# Mutating a minibinder against a DUF11 domain-containing protein

The target, from a Deltaproteobacteria bacterium: MTPRQLRWMLTVLGGLALARGGASIFSRPEQEVLYAAYTLPPTCLSSGCITIYTLTVGNTGTEDQEQVRVRLHDSGLQAAVLPPTVRTFGKVERPFAMSEDAGVRTYALGRLRPGDRVELSFALRTASPAAAPPWDAILAGVDPARGTARAGDPAAVSLGRLLYTVFGVRWW

The starting binder, 78 residues long: MEKELYYHTEIDDVRVDVYAYYDEDGDVDRFLFEITDKDDPENYLPFSIPADFLDGGIKEIIEKIVDNYKDYFRRRRA

The two are predicted to dock like this:
Amino acid sequence: MTPRQLRWMLTVLGGLALARGGASIFSRPEQEVLYAAYTLPPTCLSSGCITIYTLTVGNTGTEDQEQVRVRLHDSGLQAAVLPPTVRTFGKVERPFAMSEDAGVRTYALGRLRPGDRVELSFALRTASPAAAPPWDAILAGVDPARGTARAGDPAAVSLGRLLYTVFGVRWW
Amino acid sequence: MEKELYYHTEIDDVRVDVYAYYDEDGDVDRFLFEITDKDDPENYLPFSIPADFLDGGIKEIIEKIVDNYKDYFRRRRA
Repeated sequence: MTPRQLRWMLTVLGGLALARGGASIFSRPEQEVLYAAYTLPPTCLSSGCITIYTLTVGNTGTEDQEQVRVRLHDSGLQAAVLPPTVRTFGKVERPFAMSEDAGVRTYALGRLRPGDRVELSFALRTASPAAAPPWDAILAGVDPARGTARAGDPAAVSLGRLLYTVFGVRWW
Repeated sequence: MEKELYYHTEIDDVRVDVYAYYDEDGDVDRFLFEITDKDDPENYLPFSIPADFLDGGIKEIIEKIVDNYKDYFRRRRA
């Protein structure tokens, strides 16, 4: 392979990667809700360990969601005596409706417009760092009104920030 | 608003504000932490901790949490 052929091949591969990334940004599905669950490393004191949990839920599609619900297992939350701290982005209305039935706590986030997202944060205390429950033990589900939610970080999508600046910020 | 600023510190590129909520007896019921990236103030993490979770010093937990949150902010920036 000549140096010229290698340079051409790298240019083509680079161009295809950029085109694929650009097309992915602009070719959004009508119905898409992403959620990302993150656990910070446990912080241990003499009295026990504290672990911070965050959940971000966002409408990354092009269509409104009339309602998005977050379901959490009570058994996973047994050390959390406070409701989650809420941070909203976009035109998210508050307060959220909360209900509890059969060991599941449901937070009805209401309408999420394209680019809207909600971050929920809470702390759990355990006797040791290994006792901190995984998100699988806490998260029962994220239920959009249309389609299904899937794992993915709506805050990490560059479109989320672009939508907030170009399309969503000026709506409120 | 019933919250009052209880503690404020800045360590490297992180700002920590802690607000206290008081019960009817005047004791702290819970703390609200707001941990902010000083280079991007919209990149912050709020959470609440019941006061009895912190049987030790609030300063000790802040010092340990700041190290964890530098990792969190670094990942969020990328």

All structures and binding effects described here were computed, and none was measured.

The site consisted of several target strands and nearby loops. The binder's fourth strand made backbone hydrogen bonds to target Arg87 and Ser121, while its first helix met target Ile50 and Arg125. Its second helix ran along target Tyr38 and the loop from Leu40 to Leu45. Each design was made from the best one so far, the working design, and compared with it.

## Ser48 to Leu

Binder Ser48, in the fourth strand, only grazed target Leu82, Thr85 and Ala123. Replacing it with Leu was predicted to be neutral, so the working design stayed unchanged. Leucine rested against target Leu82, a reasonable hydrophobic pairing that brought no evident gain here.

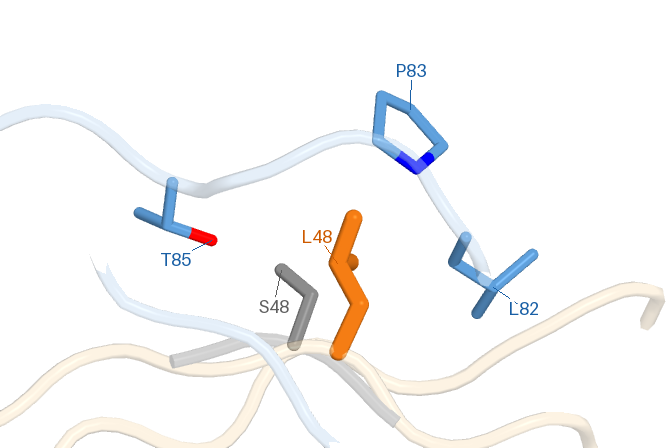
Ser48 to Leu near target Leu82, Pro83 and Thr85, with the old side chain gray, the new one orange and target residues blue. In every panel, a dashed line is a polar contact in that particular model; only those that persist from model to model count as bonds in the text.

## Phe53 to Val

Binder Phe53, in the first helix, lay against target Ile50 and Arg125. With Val there, predicted affinity decreased, and the mutation was dropped. Valine reached both partners, but binder Ile49 lost target Ile50, and new polar contacts with target Arg87 did not compensate. The smaller side chain probably covered this patch less fully.

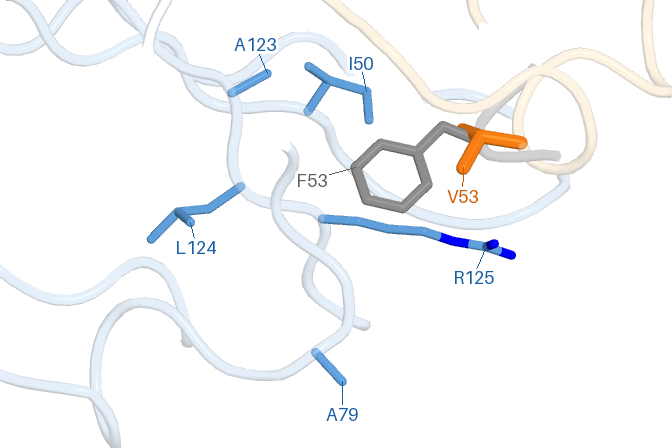
Phe53 to Val, with target Ile50, Ala123 and Arg125.

## Lys64 to Tyr

In the second helix, binder Lys64 touched target Thr43 and hydrogen-bonded to the backbone of target Cys44. The Tyr variant was inferior by the score and was set aside. It kept the Thr43 contact but lost the hydrogen bond, and two others along the helix also disappeared. Lysine's flexible reach may suit this loop better than a rigid ring.

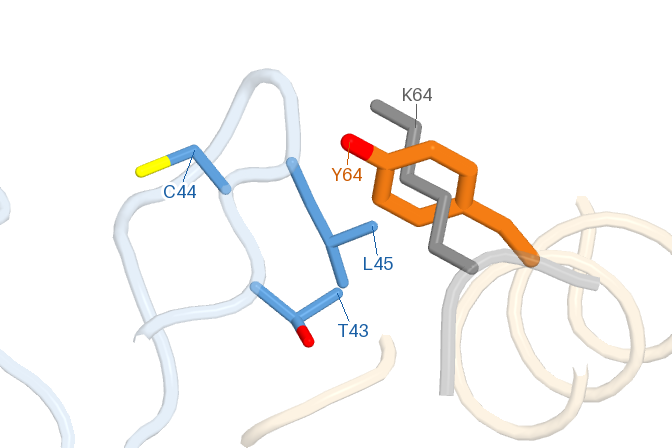
Lys64 to Tyr beside target Thr43, Cys44 and Leu45.

## Tyr69 to Trp

Binder Tyr69, also in the second helix, contacted target Leu40 and Ile52. Enlarging it to Trp was predicted to be deleterious, so Tyr stayed. Tryptophan touched the same residues, leaving the decline unexplained by contacts.

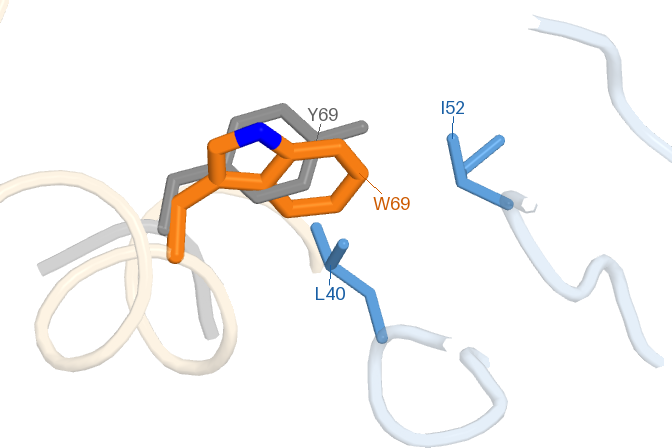
Tyr69 to Trp, with target Leu40 and Ile52.

## Tyr44 to Gln and Tyr72 to Phe

Binder Tyr44, in the fourth strand, leaned on target Arg87 and bonded to it through the backbone. Binder Tyr72, in the second helix, met target Tyr38 and Leu40. Changing them to Gln and Phe, respectively, was predicted to be harmless, though the pair was not adopted. Gln44 kept only the backbone bond, while Phe72 kept both partners, suggesting that the hydroxyl at 72 was dispensable.

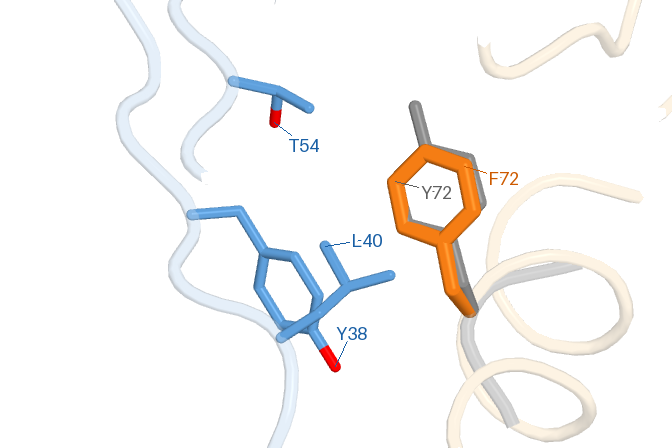
Tyr72 to Phe among target Tyr38, Leu40 and Thr54.

## Phe53 to Glu

Binder Phe53, with its contacts to target Ile50 and Arg125, was next changed to Glu. By the model, this design was less likely to bind, and it was discarded. Glutamate formed a salt bridge with Arg125 but left Ile50. Together with the valine result, this suggested that a large hydrophobic surface mattered more than matching the nearby charge.

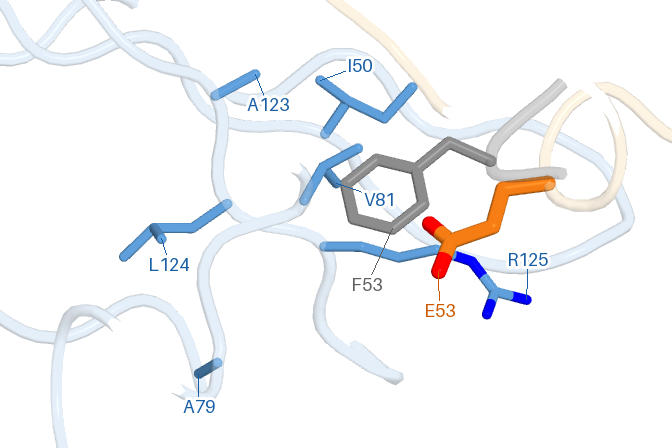
Phe53 to Glu, with target Ile50, Ala123 and Arg125.

## Glu42 to Asp

Binder Glu42, in a loop, made a backbone hydrogen bond to target Arg87. Shortening it to Asp left predicted affinity about the same, and Glu was retained. The bond survived, as expected of a main-chain interaction. Binder Tyr72 and Arg75 lost touch with target Tyr38 at no apparent cost.

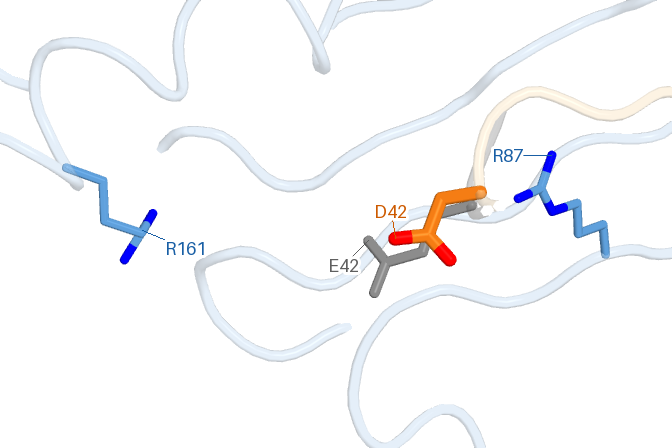
Glu42 to Asp near target Arg87 and Arg161.

## Arg75 to Val

Late in the second helix, binder Arg75 lay against target Tyr38 and hydrogen-bonded to it. Val was predicted to be neutral and was not carried forward. It preserved the contact without the hydrogen bond, which therefore seemed to contribute little.

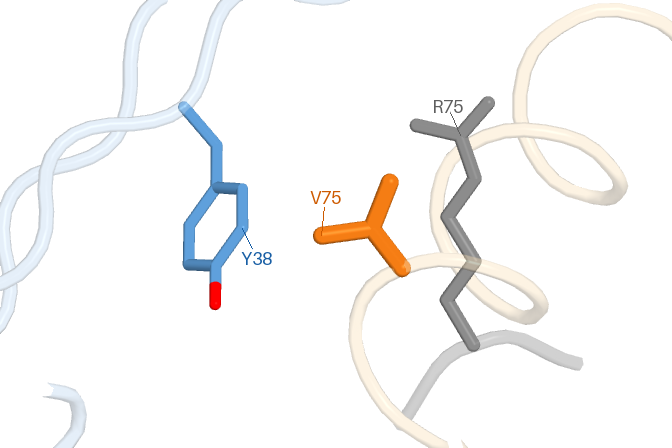
Arg75 to Val beside target Tyr38.

## Phe47 to Leu and Leu54 to Tyr

Binder Phe47, in the fourth strand, rested on target Ile52, while binder Leu54, in the first helix, just brushed target Leu45. With Leu at 47 and Tyr at 54, predicted affinity decreased sharply, and the pair was rejected. The model could not place this binder reliably. Removing a central ring or crowding the helix might have been responsible, but the two effects could not be separated.

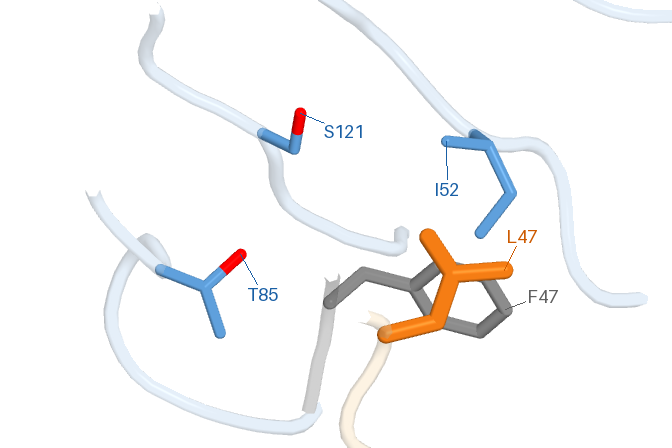
Phe47 to Leu, with target Ile52, Thr85 and Ser121.

## Tyr72 to Ile

Binder Tyr72, which spanned target Tyr38 and Leu40, was changed to Ile. The mutation was predicted to be harmful and was dropped. Isoleucine reached only Leu40, and binder Arg75 also lost Tyr38. Similar losses had been tolerated with Asp42, so ring shape may have mattered more than the Tyr38 contact itself.

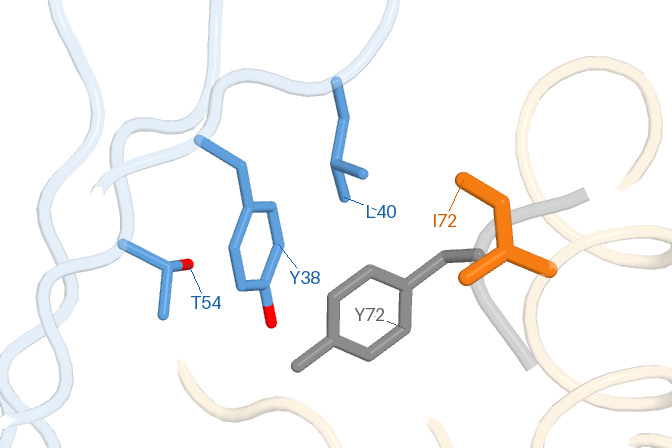
Tyr72 to Ile among target Tyr38, Leu40 and Thr54.

## Tyr44 to Gln and Pro46 to Phe

Binder Tyr44 adjoined target Arg87, and binder Pro46, on the same strand, touched target Thr85 and Arg87 while making a backbone bond to Ser121. Substituting Gln and Phe, respectively, was about even by the score, so the working design stood. Gln44 hydrogen-bonded to Arg87, and Phe46 added target Val86 and Glu119 to proline's partners. Lost contacts at binder Glu42 and Arg75 may have offset the gains.

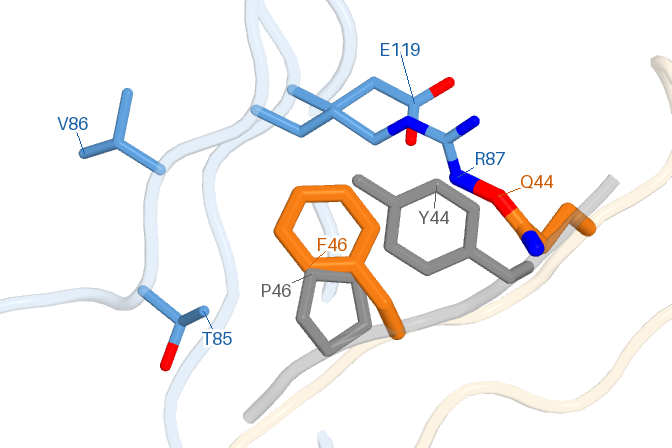
Pro46 to Phe and Tyr44 to Gln, with target Thr85, Val86, Arg87 and Glu119.

## Ile61 to Leu

Binder Ile61, in the second helix, touched target Leu45. With its isomer Leu, predicted affinity increased, and this became the working design. Leucine reached target Thr43 and Ile50 as well as Leu45. Branching one carbon farther from the backbone probably let it fit between the target's loop and strand.

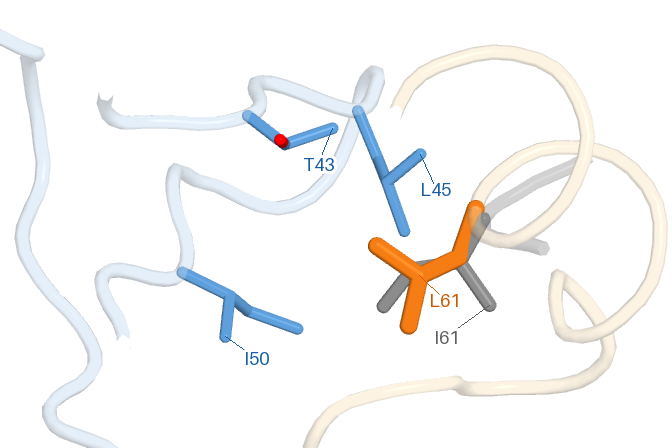
Ile61 to Leu among target Thr43, Leu45 and Ile50.

## Asn68 to Gln

Binder Asn68, in the second helix, sat against target Pro41 and hydrogen-bonded to its backbone. Lengthening it to Gln was predicted to be harmless, but Asn was kept. Glutamine still touched Pro41 without the hydrogen bond, so that bond did not appear essential.

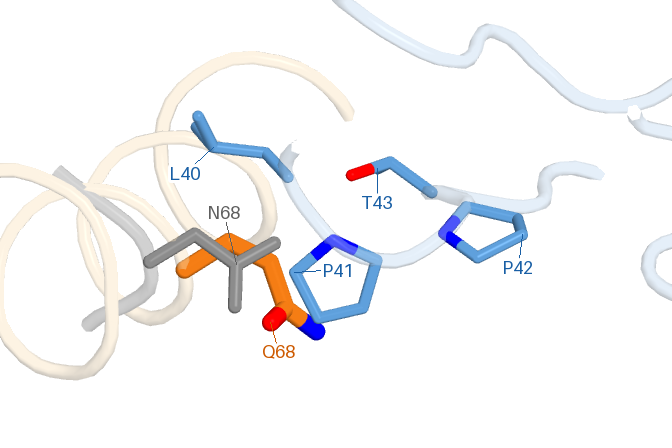
Asn68 to Gln along target Leu40, Pro41, Pro42 and Thr43.

## Leu61 to Thr and Asn68 to Met

Binder Leu61 contacted target Thr43, Leu45 and Ile50, and binder Asn68 was bonded to target Pro41. The design with Thr61 and Met68 was less likely to bind, by the model, and was abandoned. Threonine retained only Leu45, while methionine lay along target Pro41 to Thr43 without a hydrogen bond. Binder Lys64 and Ile65 also lost target Thr43. The helix may have sat less snugly, though neither mutation could be blamed alone.

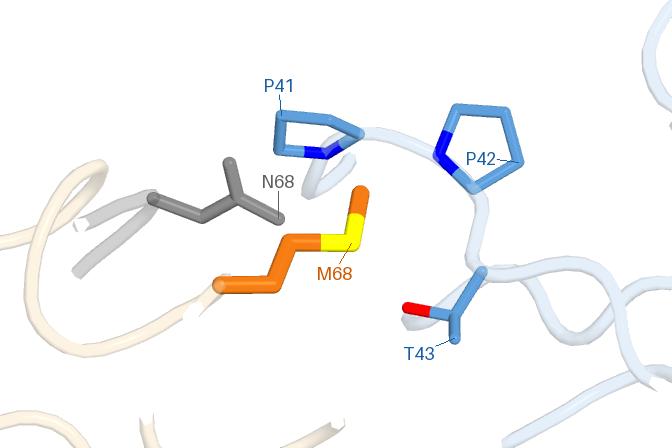
Asn68 to Met near target Pro41, Pro42 and Thr43, with the old binder laid onto the new pose.

## Asp71 to Asn

Binder Asp71, in the second helix, had only a glancing contact with target Tyr38. Its uncharged counterpart Asn was predicted to be beneficial and joined Leu61 in the working design. Asn71 had no consistent target partner, but the pose shifted. Binder Pro41 gained a backbone bond to target Arg87 as binder Tyr44 lost one, binder Glu42 formed a salt bridge with target Arg117, and binder Leu45 moved onto target Ile52. The benefit was probably indirect.

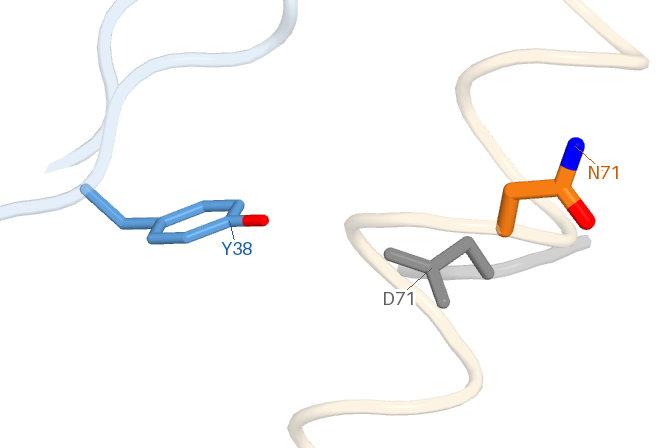
Asp71 to Asn near target Tyr38.

## Ile49 to Glu and Asn68 to Leu

Binder Ile49, in the fourth strand, touched target Ile50, while binder Asn68 hydrogen-bonded to target Pro41 and Thr43. Introducing Glu49 and Leu68 was predicted to be strongly deleterious, and both were discarded. No dependable binding arrangement emerged. A charge against Ile50 and a nonpolar side chain facing the loop's polar groups were both plausible causes.

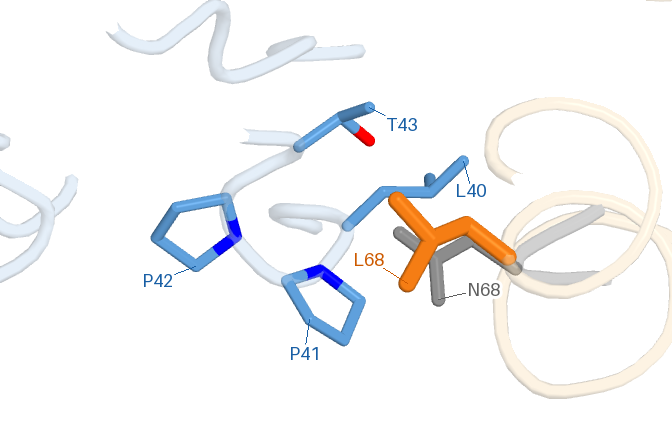
Asn68 to Leu near target Leu40 to Thr43, with the variant laid onto the earlier design's pose.

## Tyr72 to Trp

Binder Tyr72 now touched target Tyr38 and Pro41, with a backbone hydrogen bond to Tyr38. Trp in its place was inferior by the score, so Tyr remained. Only the Pro41 contact survived. With Ile also disfavored and Phe tolerated in a pair, a single six-membered ring seemed the best fit.

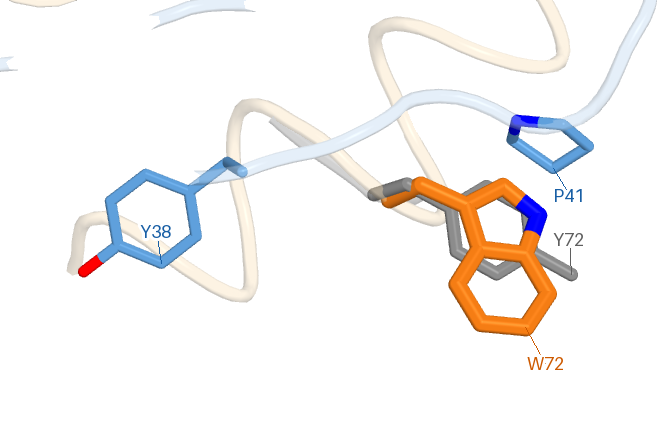
Tyr72 to Trp beside target Tyr38 and Pro41.

## Tyr44 to Gln and Ser48 to Leu

In the working design, binder Tyr44 rested on target Arg87 and binder Ser48 on target Leu82. Changing them to Gln and Leu, respectively, was predicted to be helpful, and both were kept. Gln44 restored the backbone bond to Arg87, and Leu48 covered target Leu82 and Pro83. Binder Ile65 gained target Ile52 and binder Phe73 gained target Thr54, although the new bonds from binder Pro41 and Glu42 were lost. Both mutations had appeared in neutral designs, so the gain may have depended on their pairing or on the shifted pose.

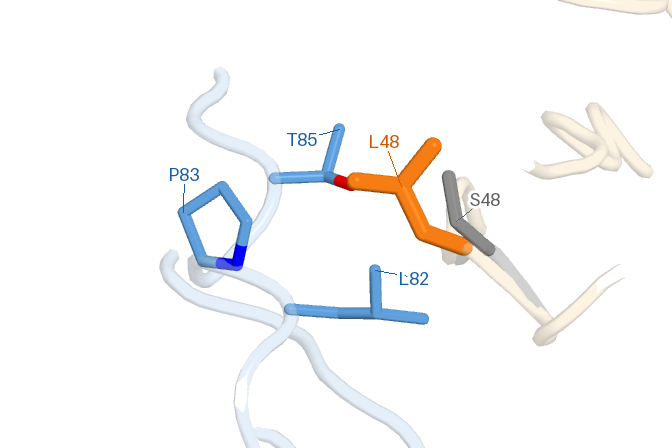
Ser48 to Leu, with target Leu82, Pro83 and Thr85.

## The final design

The best design overall: MEKELYYHTEIDDVRVDVYAYYDEDGDVDRFLFEITDKDDPENQLPFLIPADFLDGGIKELIEKIVDNYKNYFRRRRA

It carried Tyr44 to Gln, Ser48 to Leu, Ile61 to Leu and Asp71 to Asn. By the model, it was far more likely to bind than the starting design, and its interface was predicted with confidence.

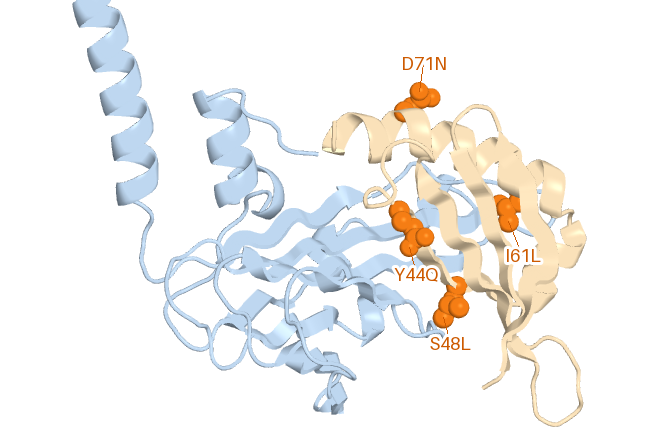
The final complex, with the target pale blue, the binder pale orange and the side chains that differ from the start as orange spheres.

## What this target wants from a binder

The predictions favored backbone bonds from binder positions 42, 44 and 46 to target Arg87 and Ser121, with some freedom in those side chains. Beside them, they favored hydrophobic cover for target Leu45, Ile50 and Ile52, supplied by binder Phe47, Ile49, Phe53 and Leu61. The evidence was clearest for a large ring at 53 and leucine at 61, since 47 and 49 were changed only in pairs.

Along the target's Pro41 to Cys44 loop, the model preferred binder Lys64 and accepted either amide at 68. It also favored Asn over Asp at binder position 71 and, in the shifted pose, Gln44 together with Leu48.

The changes to avoid, by these predictions, were Val or Glu at binder position 53, Tyr at 64, Trp at 69, and Ile or Trp at 72. Designs with a nonpolar residue at 68, or with Leu47 and Tyr54 together, also fared poorly, though no single mutation was isolated as the cause.